# Substitutions in a minibinder against a JAB-like toxin 1 domain-containing protein

The target is a JAB-like toxin 1 domain-containing protein from Chryseobacterium.

Target sequence: MILFLYNGKELNYFHFLAVNTNKEWNYSKLFKDGIFGDTTLYLITSQHRIGDVTTHGIPENYAKNGYTWLETGHSHPFGFLMKESGYFSTNWPSGFNSSGTIKPGDGDRKTFENNKAIMPEKAWIFLPTQQNPNIIYYNDKKFWFPNQNKENVHQ

Starting binder sequence: MITPKFKGKDELLKEFIKLINETGELEAVIVEDTPKRKVVEVKDKDGNIAAKVYVERGNLGYDTDDPIIIKTLDNVLLKIYLLAVQAEDKVYN

Predicted starting complex, target first:
């Protein structure tokens, strides 16, 4: 879905979806310079089935076709167990152990690694059922909380 | 940033059912209604089950293999969001 909201409040809609559903949602912001003006895309996509990649390759395709991928993240509806699937959503990106070490196989880490040439420097996970942290950053090598970098020492 | 939250599973589910039925293309029917869980079958014009929608612990979920049905249900959630914020916002779908 390509979505434009008044005053660029597309992230607010993403948060509404994440807080009020038990689905994974992806948010992506992309940008392209044009001869006749600049284009900013806001892409919000839903998980089709439990365990699907929530982007469905859509922002990746734009990034391969002249768009700069400025921002990407998705939600983890932590703590929900889908009876029909037995799937679990965790408080950290898939492809890592909870300790932060790399876990072999498909997942958020591997997807970042496979797309590293087009990805932003980091992606994020929104945790709708938590406060502090409600955001986790990650790339292909690690995940971290916002409170653990130089910005967080100012509390 | 302030994120709207529906205060109860009944309020969100009622709006979801209402808007599904208003499409004229889908019919929503409650098939389970317990204190802990509600389940709605969403049927297409031919009477086939297109999706199941459930509410547990105050959160709405649905799971279906059909991309067209997913888009339709996601657009219903967008309409609910816009109504909830009484938005002057413009939305492109």
């Amino acid at each position: 879905m390509i979505l434009f909201l008044y005053n660029g409040k597309e992230l607010n809609y993403f948060h509404f979806l994440a807080v009020n559903t038990n689905k994974e949602w992806n948010y992506s912001k992309l940008f392209k310079d044009g001869i006749f003006g600049d284009t900013t895309l806001y892409l919000i996509t839903s998980q089709h089935r439990i365990g699907d990649v929530t982007t469905h390759g859509i922002p990746e395709n734009y990034a391969k076709n002249g768009y700069t991928w400025l921002e990407t993240g998705h939600s983890h509806p932590f703590g929900f167990l889908m009876k029909e699937s037995g799937y679990f959503s965790t408080n950290w990106p898939s492809g890592f152990n909870s300790s932060g070490t790399i876990k072999p196989g498909d997942g958020d880490r591997k997807t970042f690694e496979n797309n590293k040439a087009i990805m932003p420097e980091k992606a994020w996970i929104f945790l709708p059922t938590q406060q502090n942290p409600n955001i986790i950053y990650y790339n292909d090598k690690k995940f971290w909380f916002p409170n653990q970098n130089k910005e967080n020492v100012h509390q | 940033m302030i994120t709207p939250k529906f205060k109860g599973k009944d309020e969100l589910l009622k709006e979801f059912i209402k808007l599904i039925n208003e499409t004229g293309e889908l019919e929503a029917v409650i098939v389970e209604d317990t204190p802990k869980r509600k389940v709605v079958e969403v049927k297409d014009k031919d009477g086939n089950i297109a999706a199941k929608v459930y509410v547990e612990r105050g959160n709405l979920g649905y799971d279906t293999d059909d991309p067209i049905i997913i888009k339709t249900l996601d657009n219903v959630l967008l309409k609910i969001y816009l109504l909830a914020v009484q938005a002057e916002d413009k939305v492109y779908n």

All structures and binding changes described here are computer predictions, not laboratory measurements.

Trial 1. The starting binder, our first baseline, receives Y54→L, L60→A, D63→N and L77→N. In strand 4, L60 pairs its backbone with target N20 and N22, while L77 in helix 2 packs against target L17; the others contribute little contact. The modelled interaction gets much weaker, with no reliable pose. Removing both leucines may cost important nonpolar packing.

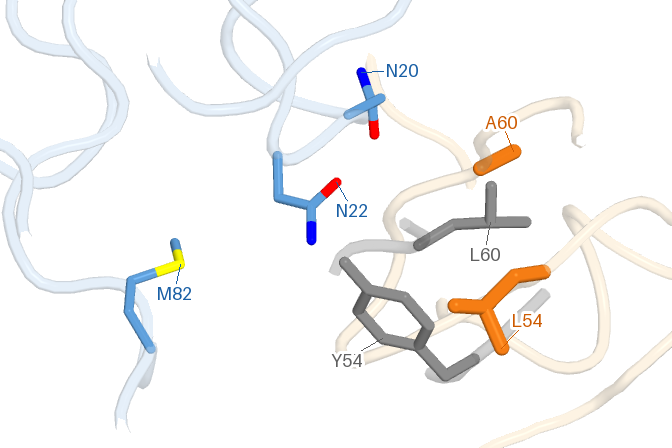
Binder L60→A and Y54→L near target N20, N22 and M82, with old side chains gray, new ones orange and target residues blue. The close-ups each come from a single predicted structure, whose polar contacts are dashed; the discussion ignores those that don't recur across predictions.

Trial 2. The substitutions are L60→K, Y62→W, I70→V and Y81→L. Besides L60's backbone pairing, they affect binder Y62 against target K23, I70 against target H48, and Y81 against target N12, Y13 and F16. Together they are predicted to weaken binding sharply. The binder's placement becomes uncertain, so the damage cannot be localized.

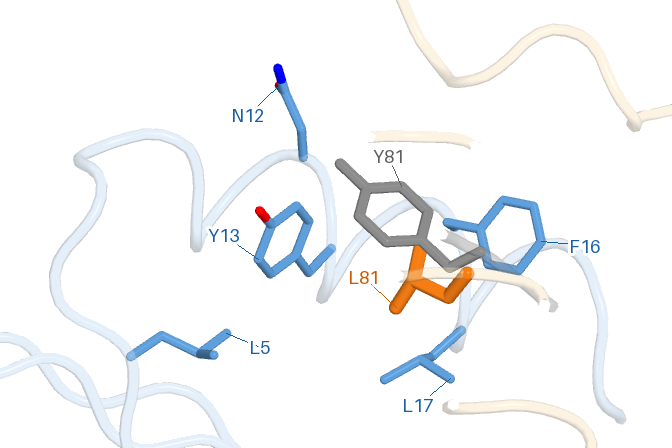
Binder Y81→L beside target N12, Y13, F16 and L17.

Trial 3. Next come R57→A, N59→V, L77→R and L78→Q. Binder R57 and N59 touch target F80, N59 also meets target T21, and the helix 2 leucines cover target L17 and Y13. Predicted binding falls steeply, and no dependable pose emerges. Charged or polar side chains probably suit that greasy patch poorly.

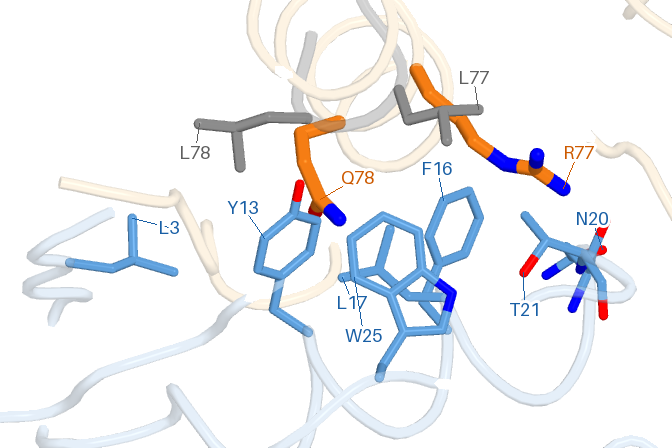
Binder L77→R and L78→Q, laid onto the baseline's pose, near target Y13, F16 and L17.

Trial 4. E56→G, G61→W, D63→E and D89→E alter peripheral binder residues: E56 grazes target F80, G61 grazes target N22, and the aspartates have no lasting partner. The modelled interaction weakens and the pose is uncertain. Tryptophan might crowd the strand pairing, or glycine might loosen strand 3.

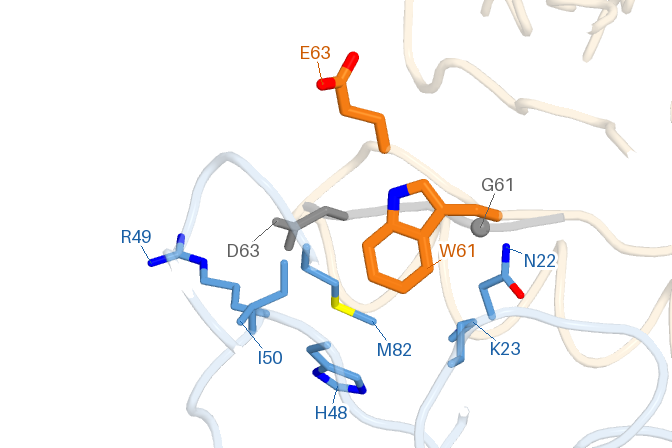
Binder G61→W and D63→E near target N22, K23 and H48.

Trial 5. This trial combines D74→H, Y81→A and V91→E. In helix 2, D74 hydrogen-bonds to target S46 and Y81 lies against target N12, Y13 and F16; V91 is free of the target. Predicted binding is about unchanged, so the baseline stays. The binder shifts, putting its H74 against target M1 and W25 and its A81 against target F16 and L17. Repacking may offset the lost ring.

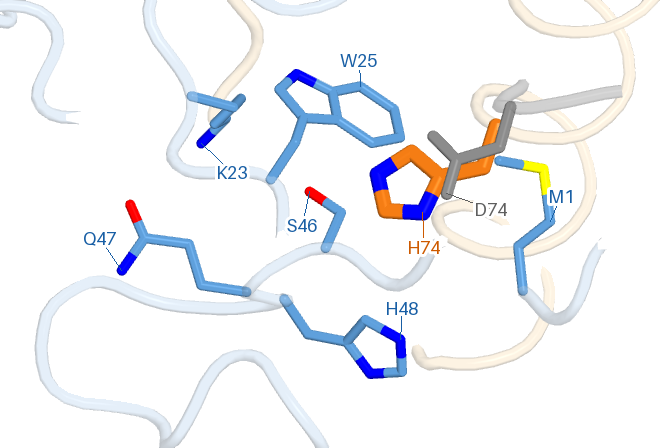
Binder D74→H among target M1, W25, S46 and H48.

Trial 6. The binder takes N59→K, I80→L, Y81→F and V85→E. N59 rests on target T21 and F80, I80 skims target F16, Y81 sits against the target helix bearing Y13, and V85 has no partner. The set is predicted to strengthen binding and becomes the baseline. Binder K59 hydrogen-bonds to the backbone of target V19, L80 packs on target F16, F81 additionally reaches target K9, and E85 forms a salt bridge with that lysine. Any of these could contribute.

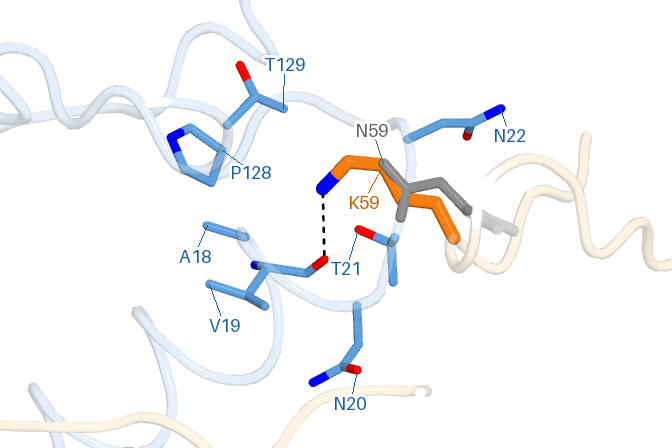
Binder N59→K near target V19, N20 and T21.

Trial 7. L12→Y, D63→K and I70→Q replace a helix 1 residue grazing target N20, a strand residue skirting target K23 and R49, and the isoleucine against target H48. The modelled interaction gets weaker. Binder Q70 gains a hydrogen bond to H48, but Y12 and K63 hold no contact. The new lysine may be repelled by its positive neighbours.

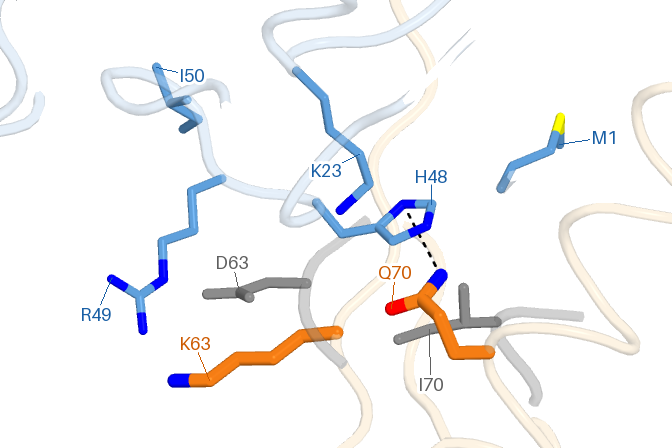
Binder I70→Q and D63→K near target K23, H48 and R49.

Trial 8. Here the substitutions are P4→V, L12→F, L78→M and F81→D. Binder P4 contacts target F16 and N20, L12 brushes N20, and L78 and F81 both meet target Y13. A large weakening is predicted, with no settled pose. Aspartate at 81 is a plausible cause, since burying charge against aromatic rings is costly.

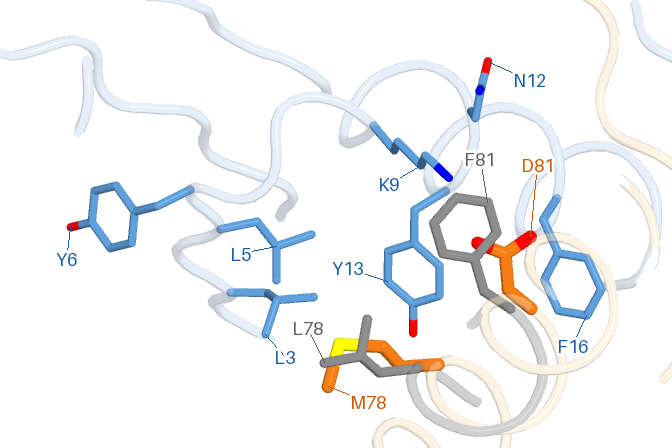
Binder F81→D and L78→M near target N12, Y13 and F16.

Trial 9. T3→P, T23→S and L78→Y change a binder loop residue touching target H15, F16 and V19, a noncontacting helix 1 residue, and the leucine on target Y13. The modelled interaction gets stronger, and all three carry forward. Binder P3 loses those contacts, but Y78 packs against target L5 and Y13 and hydrogen-bonds to target N7. Tyrosine's broad ring and polar tip probably fit this mixed surface.

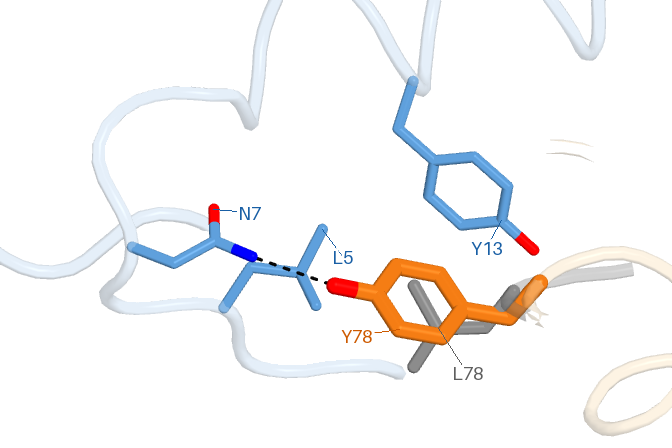
Binder L78→Y with target L5, N7 and Y13.

Trial 10. D74→I, L77→W and Y78→V all lie in helix 2. D74 now packs on target M1 and hydrogen-bonds to target H48, L77 covers target L17, and Y78 spans target L5, N7 and Y13. The combination is predicted to weaken binding greatly. Binder W77 spreads onto target F16 and T21, but I74 hardly engages and V78 keeps only Y13. The added bulk apparently cannot replace the lost hydrogen bonds and packing.

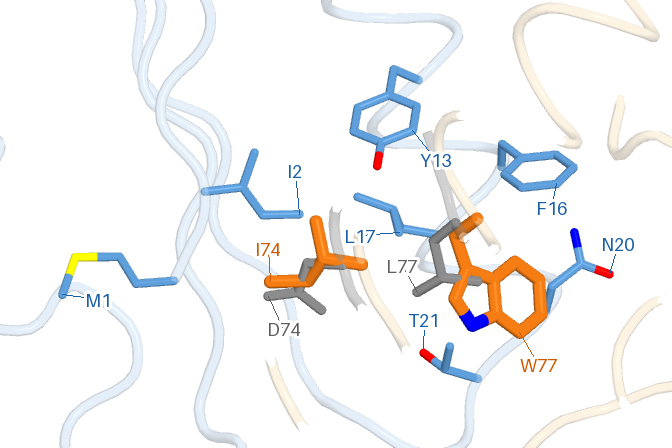
Binder L77→W and D74→I near target M1, F16, L17 and T21.

Trial 11. Among I17→V, E41→D, Y62→F and I69→V, only binder Y62 starts in steady contact, packing against target H48. Predicted binding holds level, and nothing is kept. Binder F62 packs on target K23 and bonds to it through the backbone, perhaps an even exchange.

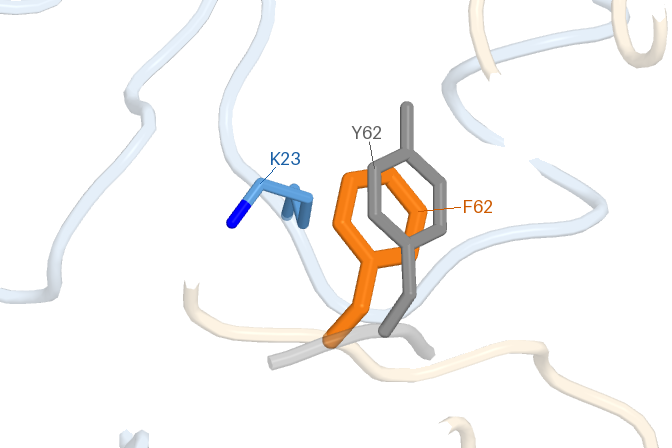
Binder Y62→F beside target K23, with the old binder laid onto the new pose.

Trial 12. G58→A, L60→G and D74→A affect a loop glycine grazing target V19, the leucine paired with target N20 and N22, and the aspartate bonded to target H48. The modelled interaction weakens drastically, leaving no trustworthy pose. Glycine can still form backbone hydrogen bonds, but its flexibility may destabilize the strand.

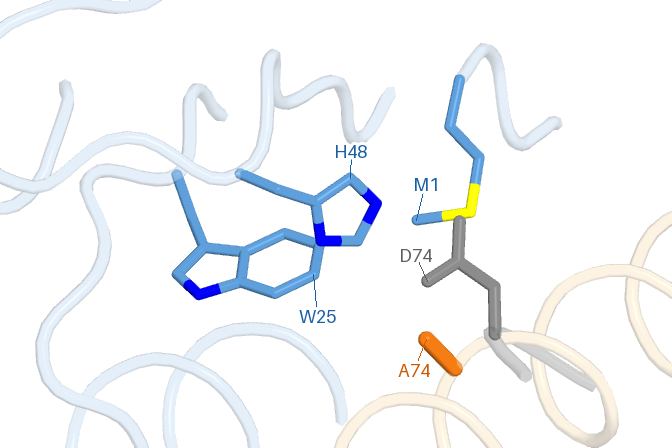
Binder D74→A near target M1, W25 and H48.

Trial 13. The binder receives P4→L, L12→M, I69→V and A84→Q. L12 now packs against target F16 and N20, A84 just reaches F16, and P4 and I69 lack steady contacts. This is predicted to strengthen binding and gives a new baseline. Binder M12 keeps both partners, while the longer Q84 packs on F16. Fuller coverage of that ring may explain the gain.

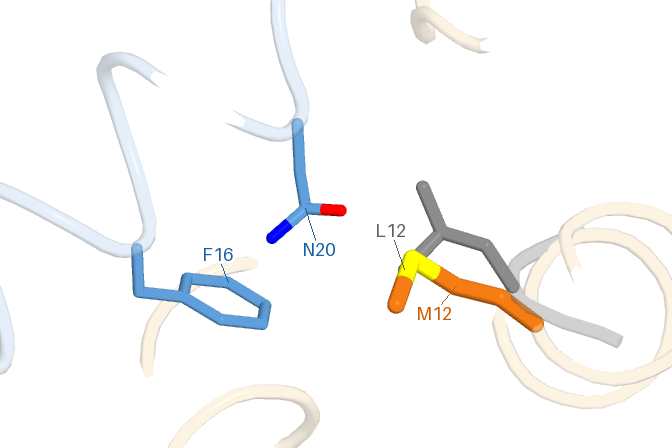
Binder L12→M against target F16 and N20.

Trial 14. G8→D, M12→L and Y62→F are tried together. Binder G8 is a noncontacting loop residue, M12 touches target F16 and N20, and Y62 packs on target K23 and H48, now also hydrogen-bonding to H48. Predicted binding declines. Binder L12 loses F16 and F62 loses H48. Unlike in trial 11, removing the hydroxyl sacrifices a hydrogen bond, which may matter.

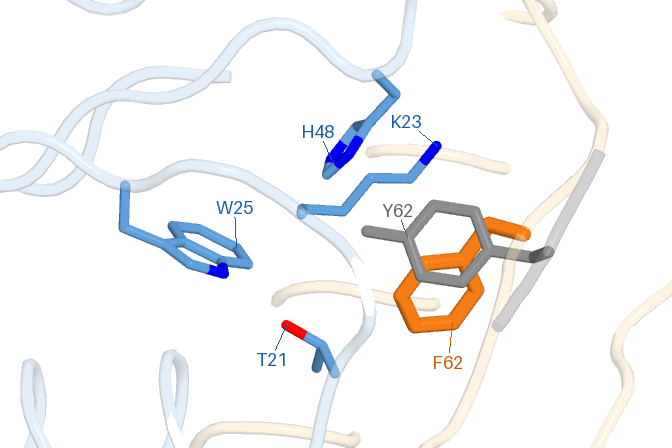
Binder Y62→F near target K23, W25 and H48.

Trial 15. The next set is M12→K, D63→E, L80→E and F81→L. Binder M12, L80 and F81 surround target F16, while D63 sits near the like-charged target E84. The modelled interaction becomes far weaker. The pose shifts: binder E63 gains a salt bridge to target K23, but K12 disengages and Y78 leaves target L5 and Y13. Introducing charges around F16 probably disrupts the nonpolar packing.

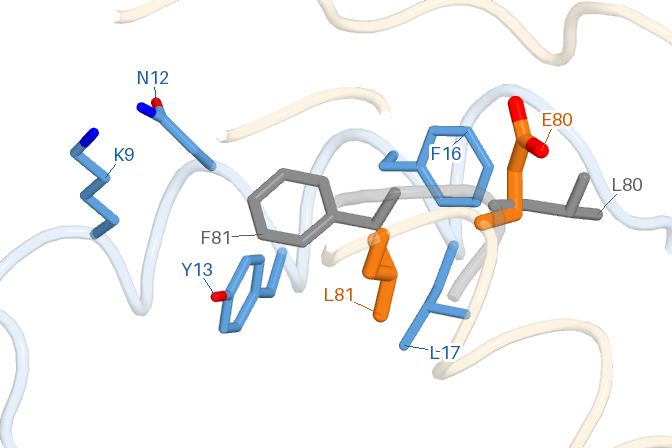
Binder F81→L and L80→E near target Y13, F16 and L17.

Trial 16. K9→L, Y62→E, Y78→R and D89→N each replace a polar contact. Binder K9 hydrogen-bonds to target N20, Y62 to target H48 and Y78 to target N7, while D89 forms a salt bridge with target K9. They are predicted to weaken binding. Binder E62 preserves its hydrogen bonds, but L9 and R78 only skim the target and N89 loses its partner. Those losses likely add up.

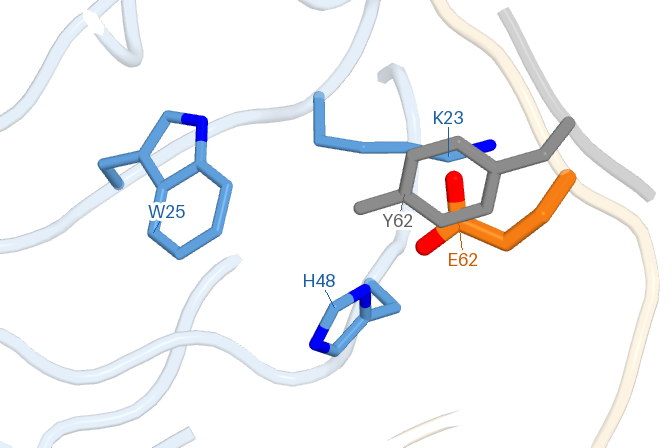
Binder Y62→E near target K23, W25 and H48.

Trial 17. G8→D, E11→K and Y62→F change two noncontacting binder residues and the tyrosine bonded to target H48. The modelled interaction gets weaker. Binder F62 still packs on target K23 and H48 but loses the H48 hydrogen bond, and M12 leaves target F16. The hydroxyl may be useful, though trial 14 also included G8→D, so their effects cannot be separated.

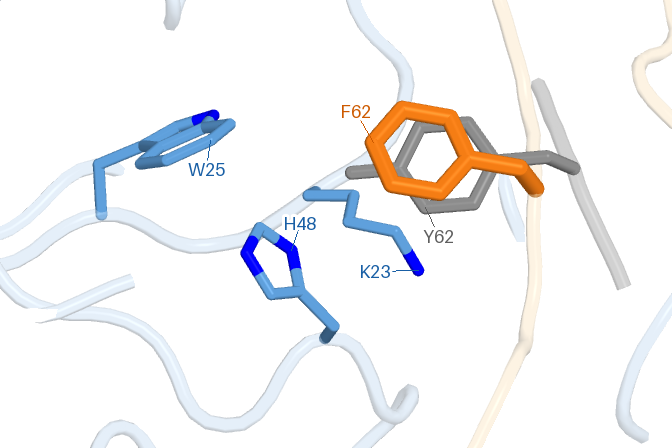
Binder Y62→F alongside target K23, W25 and H48.

The best design comes from trial 13 and includes the substitutions from trials 6 and 9. It is predicted to bind far more strongly than the start, with a confidently modelled interface.

Final binder sequence: MIPLKFKGKDEMLKEFIKLINESGELEAVIVEDTPKRKVVEVKDKDGNIAAKVYVERGKLGYDTDDPIVIKTLDNVLYKLFLLQEQAEDKVYN

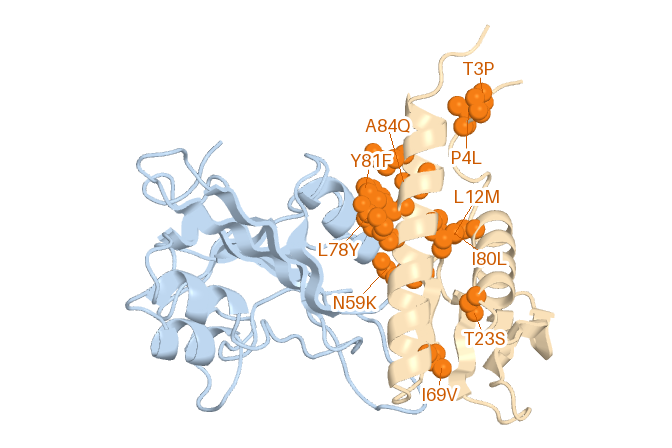
The final complex, with the target pale blue, the binder pale orange and side chains that differ from the start as orange spheres.

The predictions favor a binder that covers target Y13, F16 and L17 with largely nonpolar side chains: methionine at 12, leucine at 77 and 80, tyrosine at 78 and phenylalanine at 81, edged by glutamine at 84. Alanine at 81 is tolerated in one shifted pose, so that ring is not indispensable.

They also favor strand 4 pairing with target N20 to K23, using leucine at 60, lysine at 59 to reach the backbone of target A18 and V19, and tyrosine at 62. Around the rim, binder Y62 and D74 hydrogen-bond to target H48, binder K9 bonds to target N20, and acidic residues at 85 and 89 meet target K9.

The changes to avoid are charges at 12, 77, 78, 80 or 81 and replacement of L60, which accompany weaker predicted binding whenever tried. Because substitutions always come in groups, each single-position preference remains an inference.